# Side-chain replacements in a nanobody modeled against an archaeal PemK/MazF toxin

The target was an archaeal type II toxin of the PemK/MazF family, and the binder was a 113-residue nanobody (VHH).

Target sequence: MADEPAFERGHVIWHDGLFKTTARPWFVLSDDGHPFHGEEYLVAGVTTTQRPDAIELSETGWVVGGLPEPSYVSPWFVTTLKHADIDQGIGMVTDDLSATVCETVRTYLS

Starting nanobody sequence: DVQLQASGGGSVQAGGSLRLSCVASQNLFRFFGMGWYRQVPGSQRERVALIGVFGAKYAGSVEGRFTISRDNAKNSIYLQMNNLKPEDSAVYYCRAISWEVYWGQGTQVTVSS

Predicted starting complex, target first:
Amino acid sequence: MADEPAFERGHVIWHDGLFKTTARPWFVLSDDGHPFHGEEYLVAGVTTTQRPDAIELSETGWVVGGLPEPSYVSPWFVTTLKHADIDQGIGMVTDDLSATVCETVRTYLS
Amino acid sequence: DVQLQASGGGSVQAGGSLRLSCVASQNLFRFFGMGWYRQVPGSQRERVALIGVFGAKYAGSVEGRFTISRDNAKNSIYLQMNNLKPEDSAVYYCRAISWEVYWGQGTQVTVSS
């Protein structure tokens, strides 16, 4: 979809590549400081599997939107997604929750 | 256990209008988003219009002519297609996502010169 607004840190988005039969939500870690913001994003995976150190996307943690099942950000599961591969936004979390996710990812990096 | 049923296709002359409907077997609140895709024989499906929590988005080729809408009470989304062109001829599919991707059956749209 052409001319879409960029996603921002704290957005949760859906990626499926159009023809994939399975996909997952991703949490946007990067912001307008990314050299290719609007075209590419650093993201962390979201799952329904509760694991140690995973960060719960609690019901009160959403500003808009949400996920129908208990869901968790895996801060060790980081990659890059292209804007063109992102299908839709799912929602946006609070600044506090976003900060917690980003701070946790930073602790895994030097 | 999620079923999507698309309808409303047909034949029209260029400049005409059609309204596609897609009825879900469950409440739309369970889906992260929904949309319309289309496919001509020999090509991949292409995104036409999407509707989600941040609003509607359109392919450039249909922007200003097509409108996607959502009626939660009827578990339905719609695609109002105005000023149709022969290049809009395709099978149209509705799609919904909720941890899995669900596709409806196609409905044929044919636009003659």
């Amino acid at each position: 979809m052409a001319d879409e607004p960029a996603f921002e840190r704290g957005h949760v988005i859906w990626h499926d590549g159009l023809f994939k039969t399975t996909a997952r939500p991703w949490f946007v870690l990067s912001d307008d400081g990314h050299p290719f913001h609007g075209e590419e994003y650093l993201v962390a995976g979201v799952t329904t599997t509760q694991r140690p150190d995973a960060i719960e996307l609690s019901e009160t943690g959403w500003v808009v939107g949400g996920l129908p099942e208990p869901s968790y950000v895996s801060p060790w599961f980081v990659t890059t997604l292209k804007h063109a591969d992102i299908d839709q936004g799912i929602g946006m979390v609070t600044d506090d929750l976003s900060a917690t996710v980003c701070e946790t990812v930073r602790t895994y990096l030097s | 256990d999620v079923q999507l049923q698309a309808s409303g296709g047909g034949s029209v002359q260029a400049g005409g209008s059609l309204r596609l409907s897609c009825v879900a077997s469950q409440n739309l609140f369970r889906f992260f988003g929904m949309g319309w895709y289309r496919q001509v024989p020999g090509s991949q499906r292409e995104r036409v219009a999407l509707i989600g929590v941040f609003g509607a988005k359109y392919a450039g080729s249909v922007e200003g002519r097509f409108t996607i809408s959502r009626d939660n009470a009827k578990n339905s989304i719609y695609l109002q297609m105005n000023n149709l062109k022969p290049e809009d001829s395709a099978v149209y599919y509705c799609r919904a996502i909720s941890w899995e991707v669900y596709w409806g059956q196609g409905t044929q749209v044919t636009v003659s010169s």

The site combined strands and loops. Target Trp14, Pro25, Leu67 and Pro68 offered nonpolar surface to CDR1 and CDR3, while the strand from Asp87 to Gly91 and the N-terminus faced CDR2. Residues are numbered sequentially along each chain, without an antibody numbering scheme.

All structures and binding effects described here were computed rather than measured. Each design was compared with its parent, the best design up to that point.

## 1. L50F

L50F was predicted to be strongly detrimental to binding relative to the parent. In CDR2, Leu50 had packed against target Met1 and Asp87. Phenylalanine kept both and reached target Gln88, but binder Ile51 lost its backbone hydrogen bond to Gln88. The ring may have crowded the two chains apart.

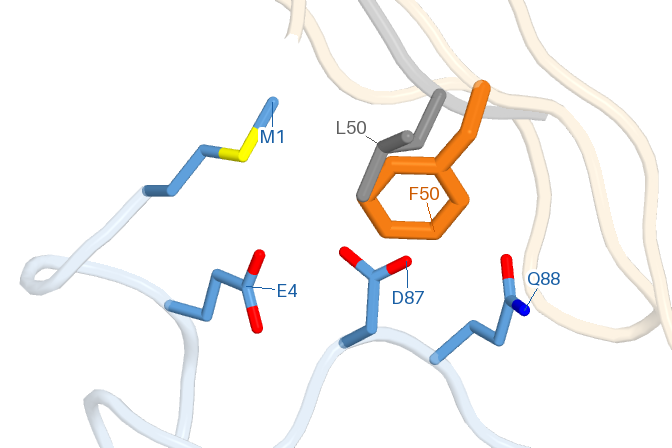
L50F beside target Met1, Asp87 and Gln88, with the old side chain gray, the new one orange and target residues blue. In every panel, a dashed line is a polar contact in that particular model; the text goes by what most predictions agree on, which may be fewer bonds.

## 2. M34Q, L50Q, V53H, F54N

These four replacements were computed to be highly unfavorable for binding. No reliable complex emerged. In CDR2, Val53 had rested on target Gly65 and Ile90, and Phe54 on His11, Val64, Gly89 and Gly91. Making several nonpolar positions polar plausibly weakened the packing, although individual effects could not be separated.

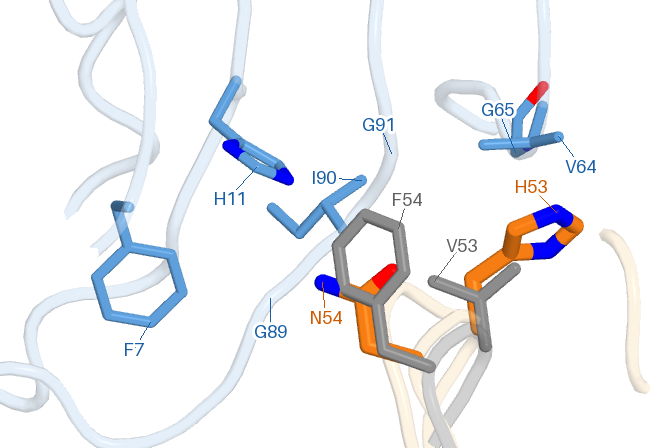
V53H and F54N near target His11, Val64, Gly65 and Ile90.

## 3. V53R, I97V, W99I, V101Y

Modeling suggested that this combination greatly loosened binding, leaving the nanobody's placement uncertain. In the parent's CDR3, Ile97 had packed on target Trp14, and Trp99 had spanned target Pro25, Val46, Thr47, Thr48 and Leu67. Shrinking both side chains could have been costly, as could the charge at binder position 53.

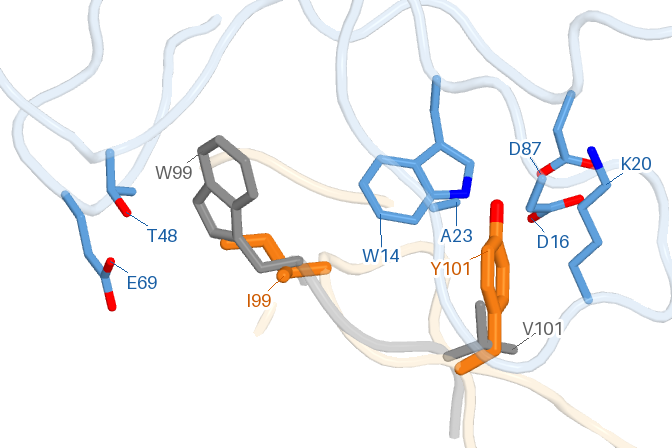
W99I and V101Y, laid onto the parent's pose, near target Trp14, Asp16 and Thr48.

## 4. L50I

For L50I, the predicted outcome was essentially no change in affinity. Isoleucine traded leucine's contacts with target Met1 and Asp87 for one with Gln88, and framework Arg47 gained a hydrogen bond to the target's Asp87 backbone. These changes apparently balanced, and the parent was retained.

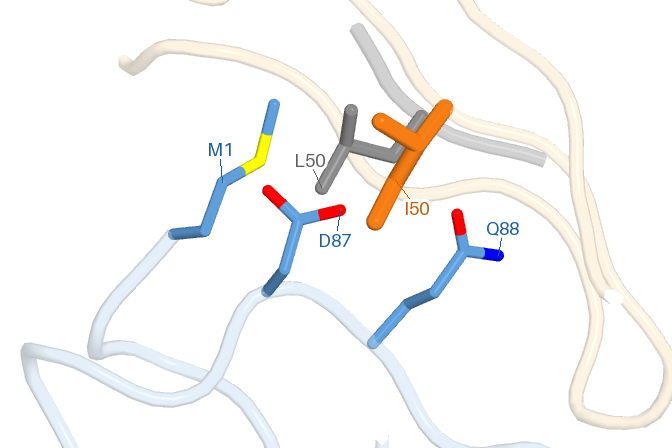
L50I beside target Met1, Asp87 and Gln88.

## 5. R30N, L50F, G52I, Y58M

In the modeling, this variant bound far less favorably than the parent. It had no dependable pose. Binder Arg30, Gly52 and Tyr58 had only grazed target Pro68, Gln88 and Met1, respectively. L50F had been damaging alone and might have sufficed to explain the result.

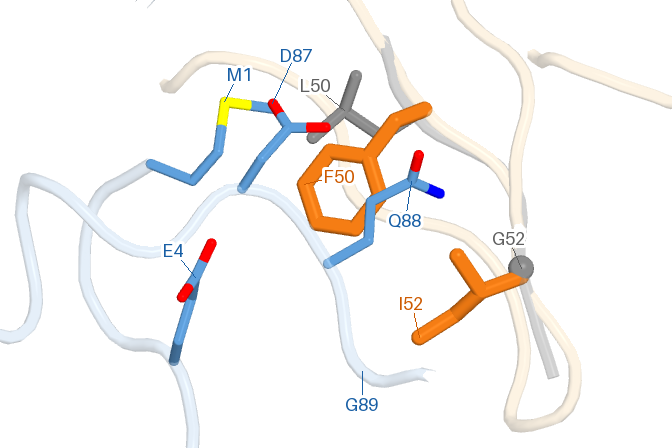
L50F and G52I, laid onto the parent's pose, near target Met1, Gln88 and Gly89.

## 6. F32L, F54Y, Y58R, R95K

This set was likely to be severely detrimental to binding, and its pose remained unresolved. It altered the packing of binder Phe32 and Phe54 together with Arg95, which had formed salt bridges to target Asp16 and Asp87. Lysine preserves the charge but has different hydrogen-bonding geometry. No single replacement could be blamed.

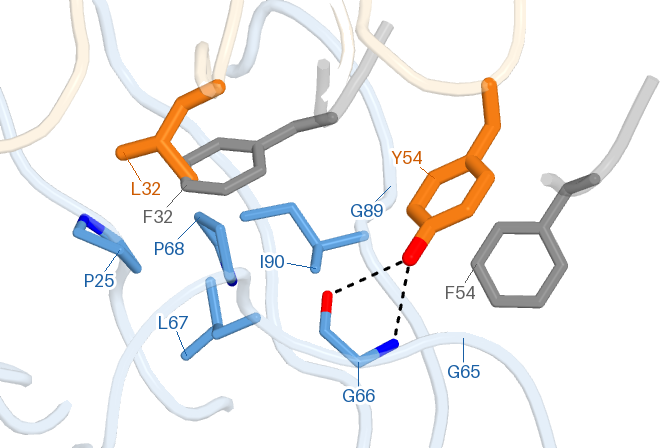
F32L and F54Y near target Pro25, Leu67, Pro68 and Ile90.

## 7. F54M

F54M was predicted to be unfavorable for binding. Methionine kept contact with target Gly89 and Gly91 and added Ile90, but gave up His11 and Val64. Binder Phe32 reached target Pro25, while Arg95 lost its salt bridge to target Asp87. A flexible chain probably covered this glycine-rich surface less well than a flat ring.

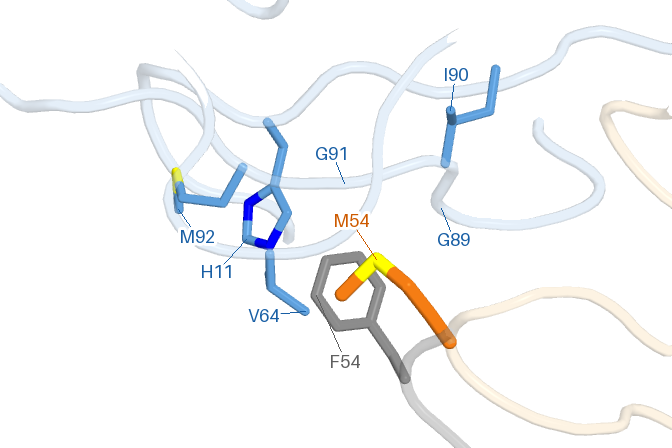
F54M near target His11, Val64, Gly89 and Gly91.

## 8. F54A

The modeled complex suggested that F54A loosened binding. Alanine abandoned all the ring's partners, and the nanobody shifted so that Ala54 packed on target Gln88 and formed a backbone hydrogen bond to it. New contacts, including a hydrogen bond from binder Tyr37 to target Asp16, came with losses at target Pro68 and Ile90 and of the Ile51 backbone bond. The ring thus appeared to anchor CDR2.

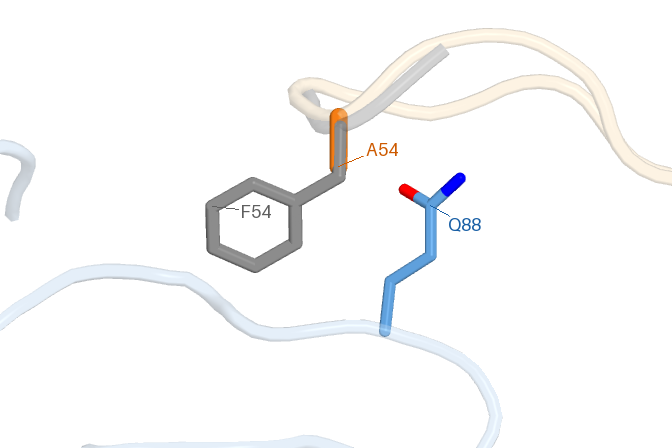
F54A beside target Gln88, with the old binder laid onto the new pose.

## 9. V53R

For V53R, a large loss of affinity was predicted. No credible pose was obtained. Valine had sat against target Gly65 and Ile90, a spot that probably offered neither room nor a countercharge for arginine. This replacement alone could have accounted for the outcome of design 3.

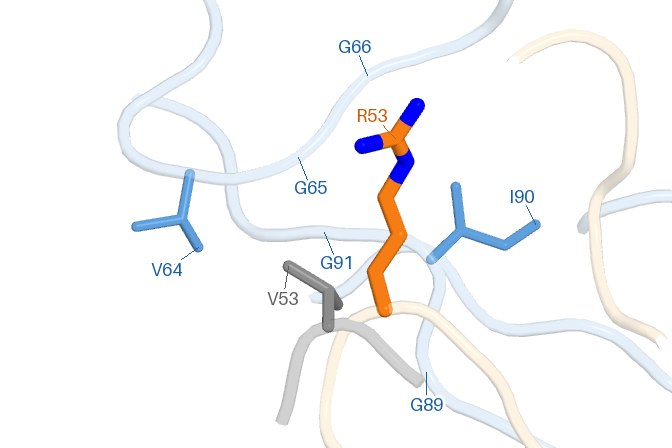
V53R near target Val64, Gly65 and Ile90.

## 10. F32D

The F32D variant was computed to bind much less favorably than the parent. Its position on the target could not be established. In CDR1, Phe32 had lain against target Trp14, Leu67, Pro68 and Ile90, where a carboxylate would presumably shed water without finding polar partners.

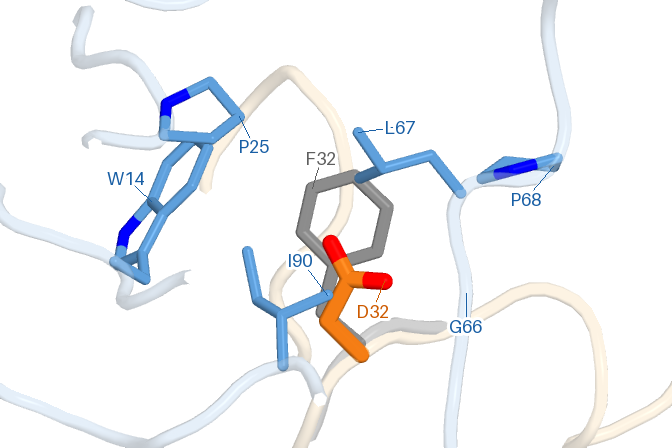
F32D, laid onto the parent's pose, near target Trp14, Leu67, Pro68 and Ile90.

## 11. W99R

W99R was likely detrimental to binding. The indole's broad packing gave way to glancing contacts with target Trp14, Thr48, Pro68 and Glu69, with no salt bridge to the glutamate. Binder Phe32 and Phe54 also lost target Pro68 and Val64, respectively. Arginine apparently could not substitute for the large aromatic face.

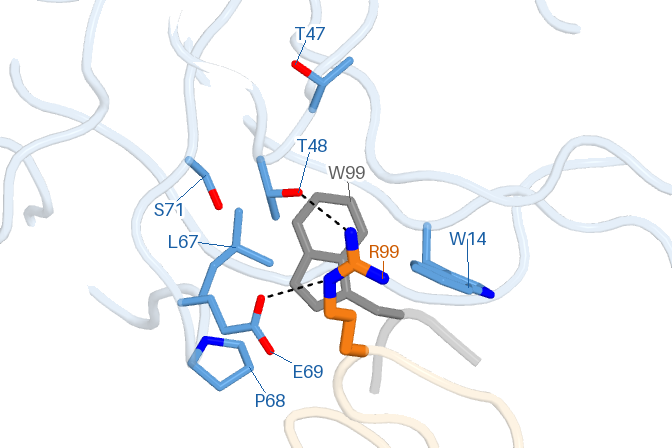
W99R near target Thr47, Thr48, Leu67 and Glu69.

## 12. R30A, G52S, V53A, I97F

Together, these replacements were predicted to be very unfavorable for binding. The model did not settle on a pose. Binder positions 30 and 53 lost bulk, while positions 52 and 97 gained it beside target Gln88 and Trp14, respectively. The parent's contacts did not reveal which change mattered.

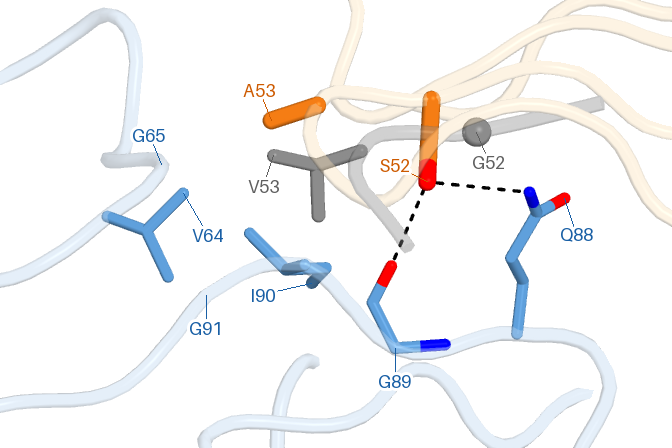
V53A and G52S near target Gly65, Gln88 and Ile90.

## 13. V53A

Modeling suggested that V53A alone tightened binding. Alanine only brushed target Val64, Gly65 and Ile90, and binder Lys57 lost its salt bridge to target Glu4, so the contacts did not explain the gain. A smaller side chain may have let CDR2 sit with less strain. The result also pointed to the other replacements as the problem in design 12. This design became the parent.

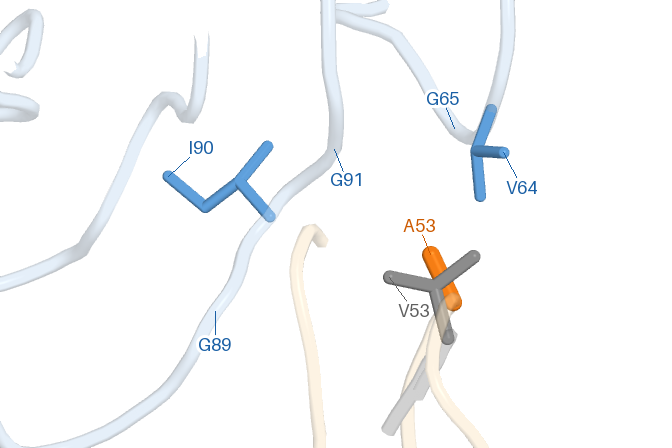
V53A near target Val64, Gly65 and Ile90.

## 14. F29D, G52S, I97P, E100P

The predicted outcome of this combination was a steep loss of affinity, without a trustworthy pose. Of the four binder residues, only Ile97 had packed firmly, against target Trp14. The prolines may have distorted CDR3, and replacing Phe29, which had no steady target contact, may have disturbed the fold of CDR1.

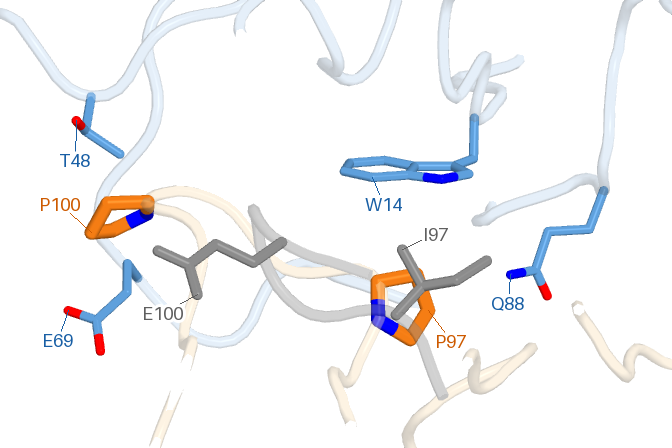
I97P and E100P near target Trp14, Thr48 and Gln88.

## 15. L50I

With Ala53 present, the L50I variant was modeled to bind about as favorably as the parent. Leucine now packed on target Met1 and Gln88; isoleucine kept only Gln88, which binder Ile97 also reached. The two isomers again seemed interchangeable, and the parent was kept.

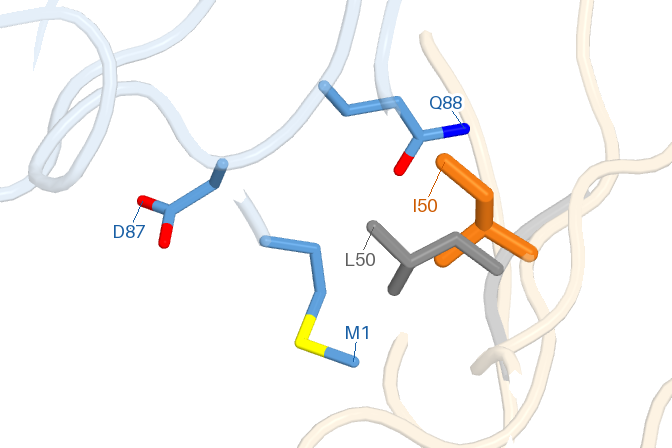
L50I near target Met1, Asp87 and Gln88.

## 16. F32V

F32V was likely beneficial for binding. Valine retained target Leu67 and Ile90 but released Trp14 and Pro68. Binder Trp99 then packed on target Pro68 and Glu69 and hydrogen-bonded to Ser71. The smaller residue probably made room for the tryptophan while remaining nonpolar, unlike the aspartate of design 10. This design, carrying V53A and F32V, became the parent.

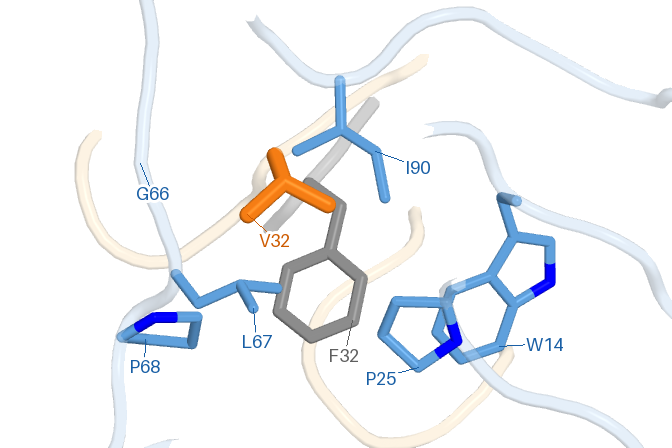
F32V near target Trp14, Leu67, Pro68 and Ile90.

## 17. L50M, I51Y, G52N, A53L

This remodeling of CDR2 was computed to be strongly unfavorable for binding. No convincing complex was found. The parent's segment had run along target Gln88, held by the Ile51 backbone hydrogen bond. Added bulk may have disrupted that fit, consistent with the earlier preference for alanine at position 53, but no replacement was isolated.

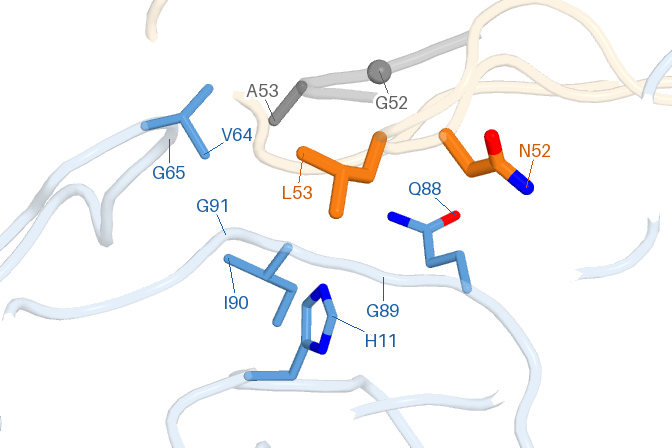
A53L and G52N near target Gly65, Gln88, Gly89 and Ile90.

## 18. L50I, G52D, F54Y, Y58S

The modeled complex suggested that these replacements tightened binding, and all were kept. Where binder Gly52 had only grazed target Gln88, aspartate hydrogen-bonded to Gln88 and to the Gly89 backbone. Binder Tyr54 kept target His11, Gly89 and Gly91, exchanged Val64 for Phe7 and Ile13, and hydrogen-bonded to the Val12 and Gly91 backbones.

Binder Ile50 retained target Met1 and Gln88, and Ser58 preserved tyrosine's backbone hydrogen bond with target Ala2. A backbone bond to target Gln88 now came from binder Met34 instead of Ile51. The new polar contacts plausibly drove the gain, but neither G52D nor F54Y was tested alone, and F54Y had also appeared in design 6.

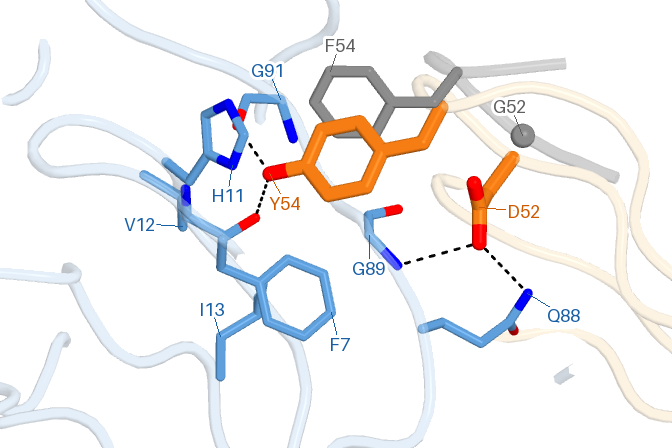
F54Y and G52D near target Phe7, Val12, Gln88, Gly89 and Gly91.

## The final design and the target's preferences

Design 18 was the best overall. It carried F32V, L50I, G52D, V53A, F54Y and Y58S, had a confidently modeled interface, and was predicted to bind far better than the starting nanobody.

Final sequence: DVQLQASGGGSVQAGGSLRLSCVASQNLFRFVGMGWYRQVPGSQRERVAIIDAYGAKSAGSVEGRFTISRDNAKNSIYLQMNNLKPEDSAVYYCRAISWEVYWGQGTQVTVSS

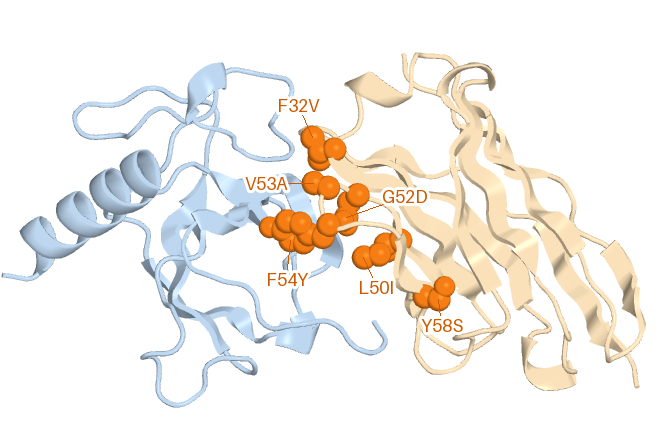
The final complex, with the target pale blue, the binder pale orange and side chains that differ from the start as orange spheres.

The predictions favored two aromatic anchors on the binder: tryptophan at position 99, against target Pro25, Val46 to Thr48 and Pro68, and a ring at position 54, over target Gly89 and Gly91. Nearby, they favored small nonpolar side chains, valine at 32 and alanine at 53, both against target Ile90. Binder position 50 accepted leucine or isoleucine. Asp52 and Tyr54, supported only in combination, supplied hydrogen bonds, mostly to the target backbone. The final interface also retained binder Arg47 beside target Asp87, Arg95 paired with target Asp16, and Ile97 on target Trp14.

The predictions argued against aspartate at binder position 32, arginine at 53 or 99, phenylalanine at 50, and methionine or alanine at 54. Overall, they favored a binder that covered the nonpolar patches without crowding them and placed polar groups where the target could pair with them.